The binder covers a patch of β-strands and adjoining loops on the pyrimidine/purine nucleoside phosphorylase from Sulfurovum sp., a surface that combines aromatic rings, charged side chains and accessible backbone. The binder is an antibody Fv, followed here through a ranked series of variants. All structures are computed models of the complex, and the binding outcomes are predictions drawn from them, not measurements.

Target sequence: MKQFENVNVELEGNSYFDGAVTSRTVNFPDGSRKTLGFMLPGEYEFGTAAAELMEITSGELDVKLPGSDEWLSIKGGESFNVPADSKFQVKVKRVTDYCCSYL

Starting Fv: VH: QVQLVESGGGVVRPGRSLRLSCAASGFTFSFYPMNWVRQAPGKGLEWVAYISTFGSKKYYRDSVKGRFTISRDDSKNTLYLQMNSLRTEDTAVYYCARLSHMIYGDEIFADRMDVWGLGTTVTVSS VL: DIVMTQSPLSLSVTPGEPASISCRSSQSLLIGKGLSLLDWYLQKPGHSPQLLIYLASERDSGVPDRFSGSGSGTEYTLKISRVEAEDVGVYYCMQTLQIPFTFGQGTKLEIK

In silico complex, binder last:
Amino acid sequence: MKQFENVNVELEGNSYFDGAVTSRTVNFPDGSRKTLGFMLPGEYEFGTAAAELMEITSGELDVKLPGSDEWLSIKGGESFNVPADSKFQVKVKRVTDYCCSYL
Amino acid sequence: QVQLVESGGGVVRPGRSLRLSCAASGFTFSFYPMNWVRQAPGKGLEWVAYISTFGSKKYYRDSVKGRFTISRDDSKNTLYLQMNSLRTEDTAVYYCARLSHMIYGDEIFADRMDVWGLGTTVTVSS
Amino acid sequence: DIVMTQSPLSLSVTPGEPASISCRSSQSLLIGKGLSLLDWYLQKPGHSPQLLIYLASERDSGVPDRFSGSGSGTEYTLKISRVEAEDVGVYYCMQTLQIPFTFGQGTKLEIK
Repeated sequence: MKQFENVNVELEGNSYFDGAVTSRTVNFPDGSRKTLGFMLPGEYEFGTAAAELMEITSGELDVKLPGSDEWLSIKGGESFNVPADSKFQVKVKRVTDYCCSYL
Repeated sequence: QVQLVESGGGVVRPGRSLRLSCAASGFTFSFYPMNWVRQAPGKGLEWVAYISTFGSKKYYRDSVKGRFTISRDDSKNTLYLQMNSLRTEDTAVYYCARLSHMIYGDEIFADRMDVWGLGTTVTVSS
Repeated sequence: DIVMTQSPLSLSVTPGEPASISCRSSQSLLIGKGLSLLDWYLQKPGHSPQLLIYLASERDSGVPDRFSGSGSGTEYTLKISRVEAEDVGVYYCMQTLQIPFTFGQGTKLEIK
């Protein structure tokens, strides 16, 4: 995915962990949304309301998904799914660019 | 394996200074905000100070503001609390605590102190 | 500052019986999505505090399921379904909605 066309981008972005993680909402004509952002190297825990698809545009992280004790290595160009109403942990190894879809 | 160990406590007279250290091991120290929490003899827990992951934000309870300074040295995996102009009411066991964050959805985060040190005792008396 | 008030301040329980500890905040700790920024900690005699519950109802890893948290807004409860000897100590609620972080006064739990 190189670019989104015909979308509304919310001007107010979000910043977490003293600026280490950012999020910006993109709204699509069909009513769906995605968020774009960066994660600096660090360890983070996320909770989900809706199921999510995490697409990593560039960078590298390890993820521990709900129900597993194993860490999976995820690089730029790869993705992973997270179930609704769950938690997952991430170890970001280098500045990572992501796109999150809410399913 | 994940461990926090405080040191630097002692007995001092009012008006003097102490520097507390908190050595971290078993986790990547630079990824976590840190706190100092104290407990006076026979009393409850009282939050004292906070430092962010990058050290860019520092917060203090009002009663110590201007006297205490929180700092961190990520290259040494060590948190510090410089305590100046000590008063008898500063007498307590001092704990360092790791703050863990969770982002819920894409807009909400929750904080919790998931790792605590063993504590170091500071006694300020005449 | 957000004031956290616990009751009772002391509790004596027969082993195997339930216990309940209340925590009230001077303002709502409820945030979006129905979540409340309220933690529970246990300090066993001679030990440092340990995390039990966060987000009012989420158990930390390794915490027995006999511990449960509930509540919303300004009223919160920690319940122990069957008290065991290892549960003795002082229980604290704490809010993480805003700095300064503030604790309740503590509730001392003892075995009869």

Heavy- and light-chain residues carry the prefixes H: and L:, and target residues carry none. Numbering is sequential along each chain, not by an antibody scheme. At the start, CDR-H3 lies along the strand bearing E45, F46 and G47, CDR-H1 covers P41 to E43, CDR-H2 meets D18, and the light chain reaches K87. Each step is made from, and compared with, the best variant so far, called the working design.

Step 1 is H:G105→L, at a CDR-H3 glycine whose backbone hydrogen-bonds to that of G47. The variant underperforms in silico and is set aside. It has no reliable modelled pose, so contacts cannot explain the loss, though a bulky, nonpolar side chain may suit this position poorly.

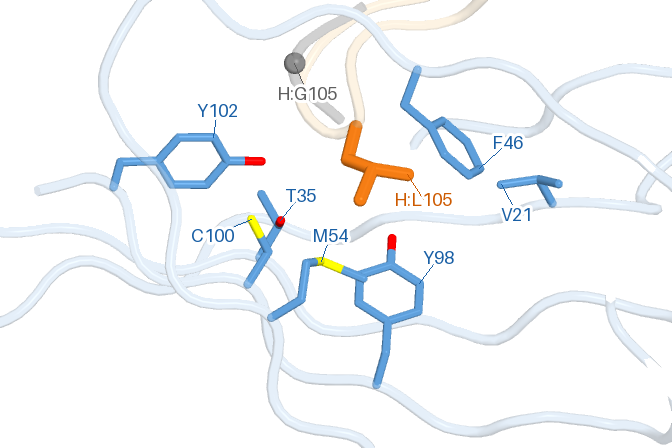
H:G105→L near F46, M54 and Y98, with the old binder overlaid on the new pose, the old side chain gray, the new one orange and target residues blue. Only one of the repeated predictions is pictured each time, with dashes for its possible hydrogen bonds; the description keeps to bonds found in a majority of the models.

Step 2, H:F31→R, replaces a CDR-H1 ring that rests against P41, G42 and E43. The modelled interface deteriorates, and phenylalanine stays. The arginine cannot be placed with confidence. A positive charge near E43 looks attractive, but the proline and glycine may offer a surface better covered by a flat ring.

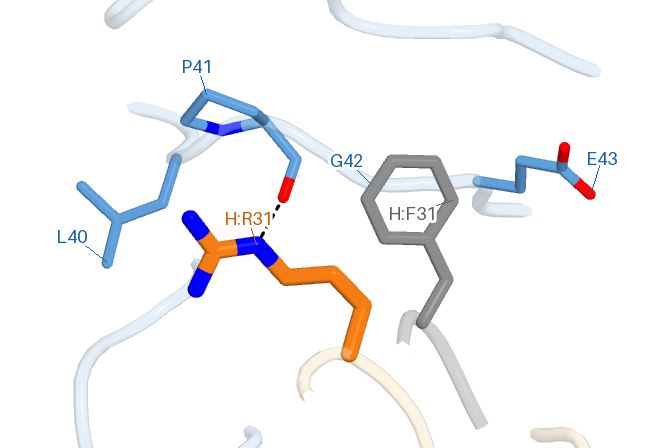
H:F31→R beside L40, P41, G42 and E43.

Step 3 is H:I103→L. The isoleucine touches Y16, F17, V21 and F46, while its backbone pairs with E45 and G47. This change is predicted to stabilize the complex greatly, and it enters the working design. Leucine keeps the backbone bonds and aromatic neighbours but leaves V21, and the H:G55 backbone gains a hydrogen bond to D18. Leucine branches farther from the backbone than isoleucine, which may ease its fit among the rings, although the contacts alone do not explain so large a gain.

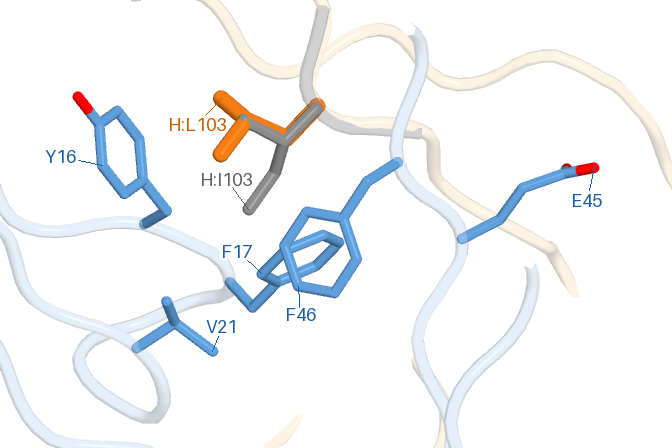
H:I103→L among Y16, F17, V21, E45 and F46.

Step 4 makes H:G105→D, where the glycine now has no stable contact with the target. The prediction is essentially unchanged, so glycine remains. Aspartate only grazes G47. Elsewhere H:D106 gains a hydrogen bond to Y16 and L:K33 meets D85, while H:M102 leaves K87, shifts that may cancel out.

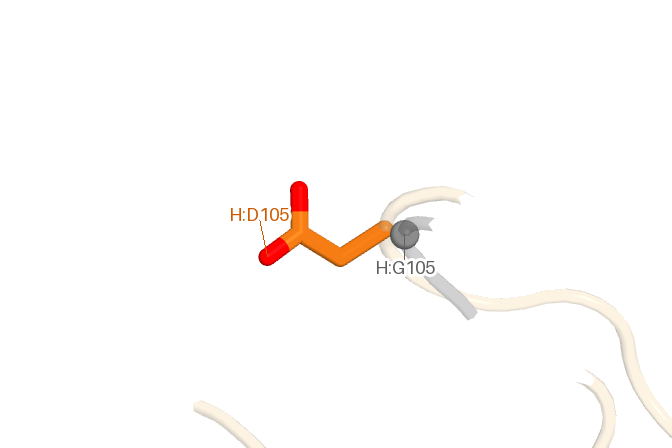
H:G105→D, with no target residue near enough to draw.

Step 5 combines H:F54→R, H:S56→N, H:Y104→L and H:D106→F. H:F54 lies against D18, A20 and L40, and both its backbone and H:S56 hydrogen-bond to D18. H:Y104 covers G47 and T48, while H:D106 brushes N14 and Y16. The combination underperforms in silico and is dropped. The new phenylalanine reaches a largely nonpolar cluster of V21, F46, M54, Y98 and C100, and leucine keeps the tyrosine's partners. However, arginine bonds to D18 without covering A20 or L40, asparagine hardly reaches D18, and CDR-H1 loses its P41 contact and its hydrogen bond to E43. These losses may outweigh the new packing, but no single change can be blamed.

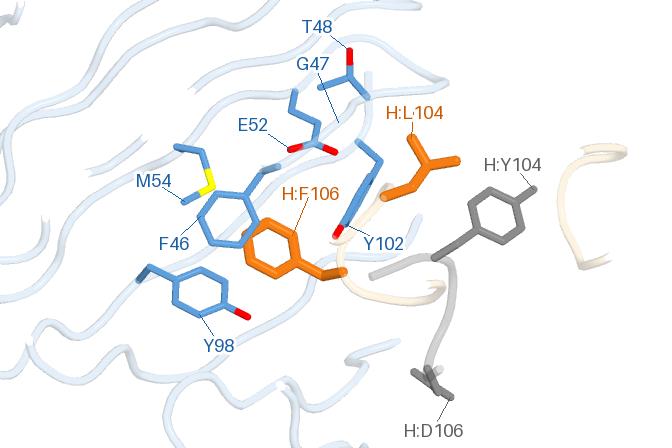
H:D106→F and H:Y104→L near F46, G47, T48, M54 and Y98, with the old binder overlaid on the new pose.

Step 6 is H:F54→S alone, removing the ring that covers D18, A20 and L40. It is predicted to destabilize the complex and is not kept. Serine retains the backbone bond to D18 and adds another through its hydroxyl, and H:T53 also bonds there, but H:S52, H:G55 and H:S56 each lose a contact with D18. In this setting, the new bonds probably fail to repay the lost packing and the rearrangement of the loop's contacts.

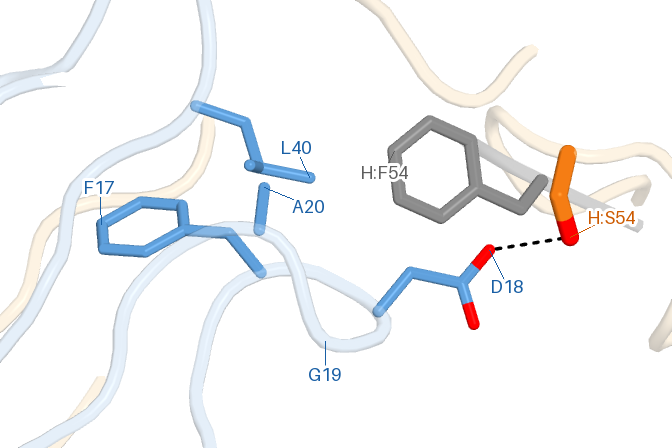
H:F54→S beside F17, D18, G19, A20 and L40.

Step 7 brings together H:F31→H, H:S52→K, H:M102→R and H:D106→V. H:F31 covers P41 to E43, H:S52 hydrogen-bonds to D18, H:M102 lies across E45, F46 and K87, and H:D106 skims N14 and Y16. The modelled interface deteriorates sharply, and all four are discarded. No dependable pose emerges. Lysine may crowd D18, or arginine may be repelled by K87, but these possibilities cannot be separated.

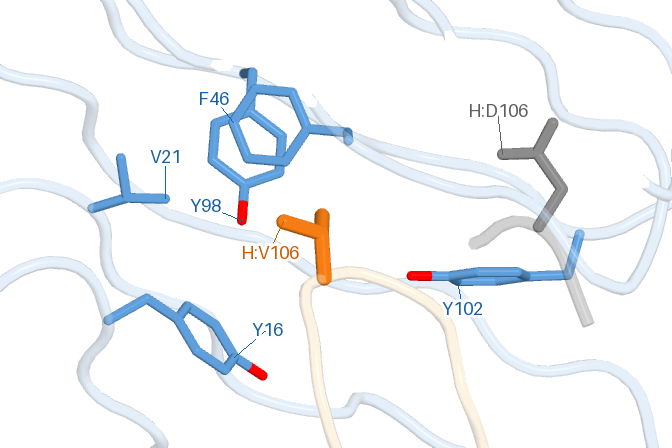
H:D106→V near Y16, V21, F46, Y98 and Y102, with the old binder superimposed on the new pose.

Step 8 combines H:S52→N, H:H101→Q, H:G105→D and H:F109→Y. The serine bonds to D18 and the histidine leans on F17, while the glycine and phenylalanine make no lasting target contact. This variant outperforms the working design in silico by a wide margin, and all four changes carry forward. Asparagine preserves the D18 bond, and glutamine lightly touches F17 and E45. Aspartate pairs with the G47 backbone and contacts A49. Tyrosine sits against F17 and hydrogen-bonds to its backbone, something a phenylalanine side chain cannot do. Meanwhile H:D106 bonds to Y102, despite approaching the like-charged E52, and H:F54 loses A20, L40 and its backbone bond to D18. Better anchoring of CDR-H3 is a plausible explanation, with the credit belonging to the group.

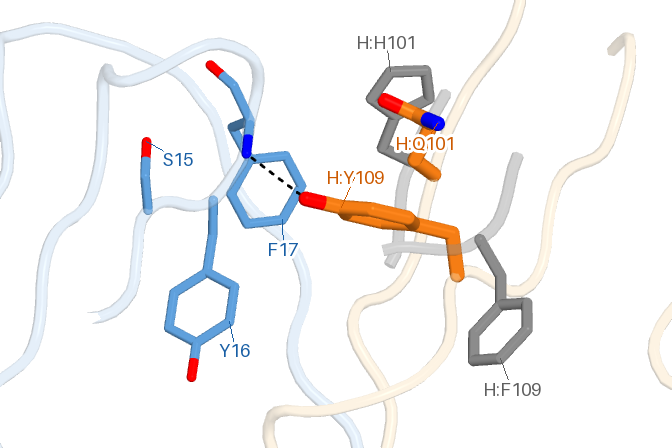
H:F109→Y and H:H101→Q beside S15, Y16 and F17.

Step 9 makes H:M102→N, H:L103→Y, H:R112→K and L:E58→Y. Methionine spans E45 to G47 and K87, leucine nestles among Y16, F17 and F46, and H:R112 and L:E58 form salt bridges with E45 and K87, respectively. The set is predicted to destabilize the complex severely and is rejected. The new contacts are too uncertain to read. Disturbing the central packing and the flanking charge pairs together may simply remove too much support.

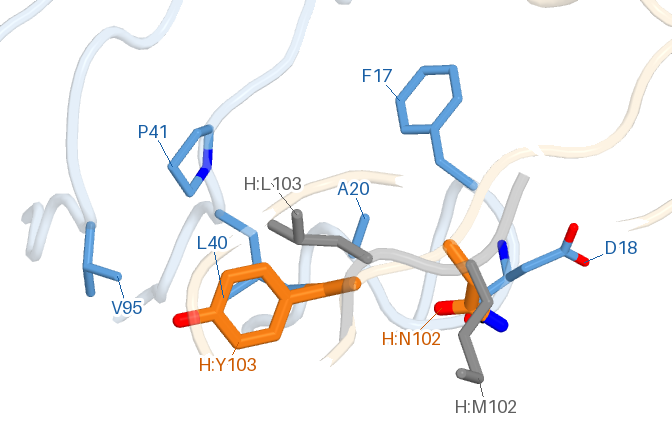
H:L103→Y and H:M102→N near F17, D18, A20 and L40, with the old binder overlaid on the new pose.

Step 10 joins H:F54→K, H:Y109→Q, H:M113→L and L:E58→D. The phenylalanine now only grazes D18, the tyrosine engages F17, the methionine has no consistent target partner, and the glutamate pairs with K87. The variant underperforms in silico, leaving the working design as it is. Each replacement largely reproduces its predecessor's contacts. Elsewhere H:M102 loses G47 and H:D106 loses its bond to Y102, but other contacts form, so the cause is unclear.

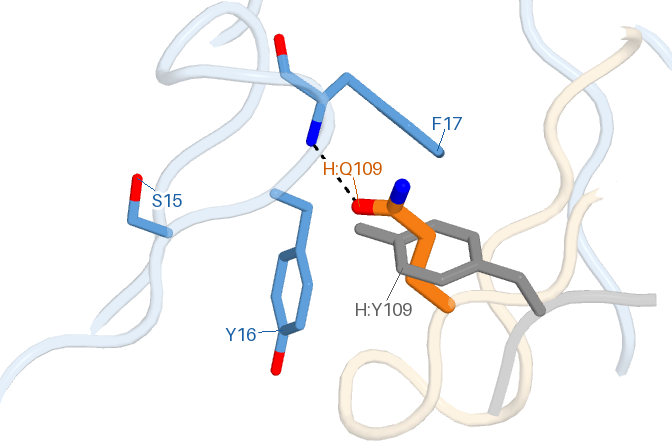
H:Y109→Q beside S15, Y16 and F17.

Step 11, H:A110→V, enlarges a CDR-H3 residue that makes no persistent target contact. The modelled interface holds level, and alanine is retained. Valine also stays clear of the target, which probably explains the indifference, and added packing of H:Y32 against E43 brings no evident benefit.

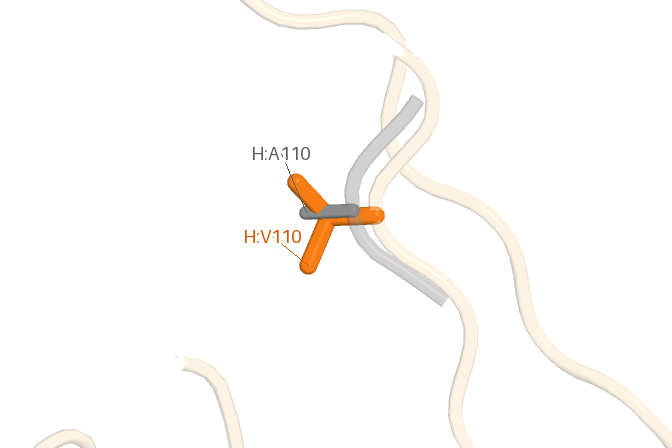
H:A110→V, with no target residue within drawing range.

Step 12 is H:Q101→E, at a glutamine in light contact with F17 and E45. The variant underperforms badly in silico and is abandoned. There is no trustworthy pose to inspect, but glutamate is nearly the same shape as glutamine, so repulsion from E45 is a reasonable inference. Even a marginal contact can be sensitive to charge.

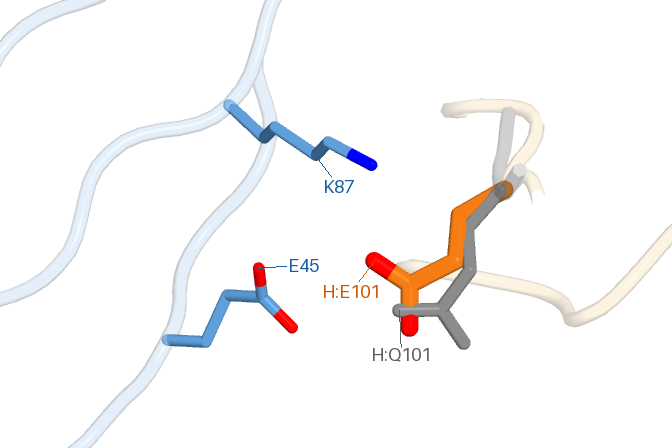
H:Q101→E near E45 and K87, with the old binder superimposed on the new pose.

Step 13, L:E58→Q, neutralizes the CDR-L2 partner in the salt bridge to K87. Predicted stability hardly moves, and glutamate stays. Glutamine hydrogen-bonds to the same lysine, suggesting that a neutral polar partner is enough here.

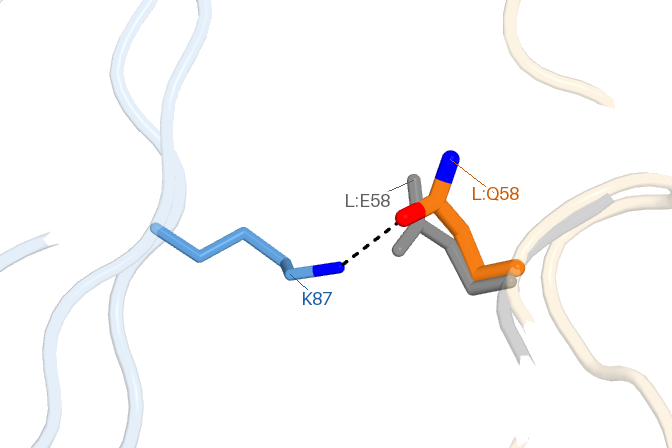
L:E58→Q beside K87.

Step 14 makes H:T53→I, at a CDR-H2 threonine that hydrogen-bonds to D18. The modelled interface deteriorates greatly, so threonine is kept. Isoleucine merely brushes F17, D18 and A20. Farther away, H:M102 loses G47 and K87, and H:D105 loses its backbone bond to G47. Replacing a hydroxyl with hydrocarbon beside a carboxylate is probably costly, and the disturbance appears to spread to CDR-H3.

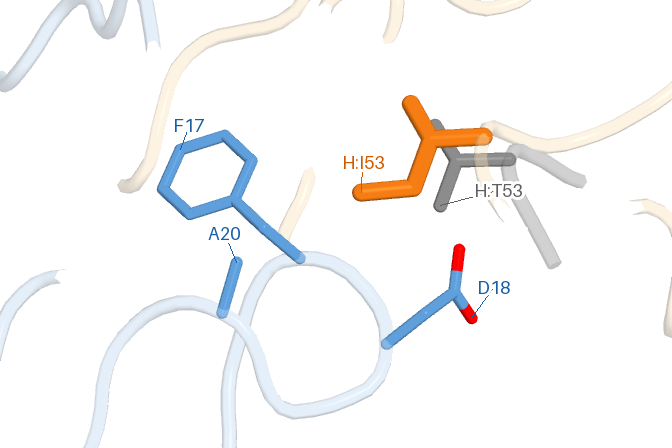
H:T53→I beside F17, D18 and A20.

Step 15, H:D105→G, restores glycine where aspartate pairs with the G47 backbone and touches A49. The reversal is predicted to destabilize the complex, and aspartate remains. Glycine keeps the backbone bond but not the A49 contact, which passes to H:Y104. L:Y54 loses its bond to K87, although L:K33 gains a salt bridge to D85. Aspartate made no difference in step 4, so its value seems to depend on the other changes from step 8, which may position it against A49.

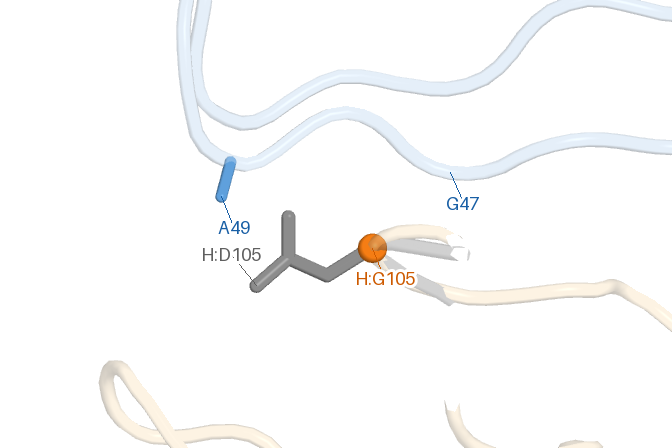
H:D105→G beside G47 and A49.

Step 16 applies H:F54→S to a working design in which the ring only skims D18. The modelled interface improves slightly, and serine is adopted. It hydrogen-bonds to D18 through both backbone and side chain. The contrast with step 6 probably reflects what is given up: there the ring covered A20 and L40, whereas here it has little packing to lose.

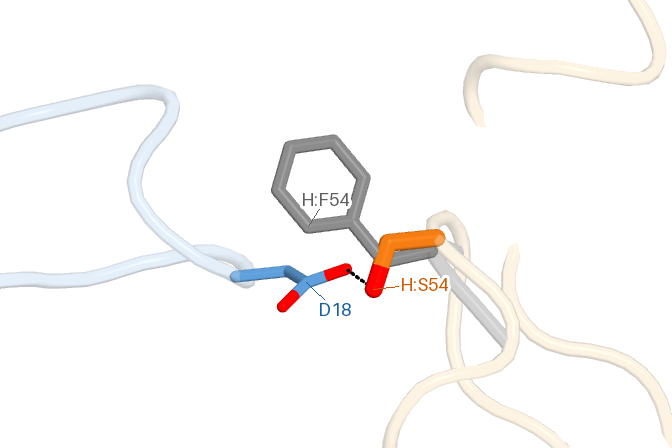
H:F54→S beside D18.

Step 17 is L:E58→D, shortening the acid that pairs with K87. The variant performs about equally in silico and is not taken up. The salt bridge survives, while H:S56 gains a bond to D18 and L:K33 pairs with D85, without a net advantage. The flexible K87 side chain can presumably accommodate either length.

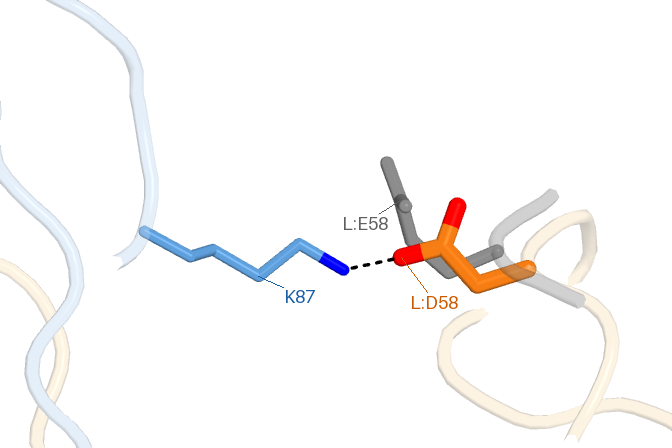
L:E58→D beside K87.

The best design overall is the one from step 16. It far outperforms the start in silico and has a confidently modelled interface. It carries H:S52→N, H:F54→S, H:H101→Q, H:I103→L, H:G105→D and H:F109→Y, with the light chain unchanged.

Final Fv: VH: QVQLVESGGGVVRPGRSLRLSCAASGFTFSFYPMNWVRQAPGKGLEWVAYINTSGSKKYYRDSVKGRFTISRDDSKNTLYLQMNSLRTEDTAVYYCARLSQMLYDDEIYADRMDVWGLGTTVTVSS VL: DIVMTQSPLSLSVTPGEPASISCRSSQSLLIGKGLSLLDWYLQKPGHSPQLLIYLASERDSGVPDRFSGSGSGTEYTLKISRVEAEDVGVYYCMQTLQIPFTFGQGTKLEIK

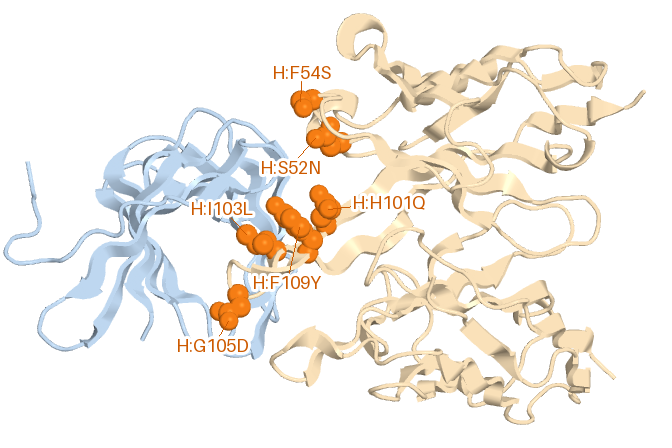
The whole final complex, with the target pale blue, the binder pale orange and side chains that differ from the start shown as orange spheres.

For this target, the predictions favor a CDR-H3 that pairs its backbone with E45 and G47 and sets a nonpolar side chain among Y16, F17 and F46, with leucine much preferred to isoleucine at H:103. Around it, H:M102 lies along the strand, H:D106 bonds to Y16 and Y102, H:Y109 engages F17, and H:R112 pairs with E45, although none of these is tested alone. At H:105, aspartate is favored over glycine once it can reach A49.

Around D18, the models favor compact hydrogen-bond donors at H:52 to H:54, most clearly threonine at H:53. Serine at H:54 helps a little, and only where phenylalanine has already lost its packing. H:31 is better served by phenylalanine over P41 and G42, while K87 accepts glutamate, aspartate or glutamine at L:58. The changes to avoid, on these predictions, are a negative charge at H:101 near E45, a nonpolar replacement for the H:53 hydroxyl, arginine at H:31 and leucine at H:105, along with simultaneous replacement of the central packing residues and their neighbouring salt bridges.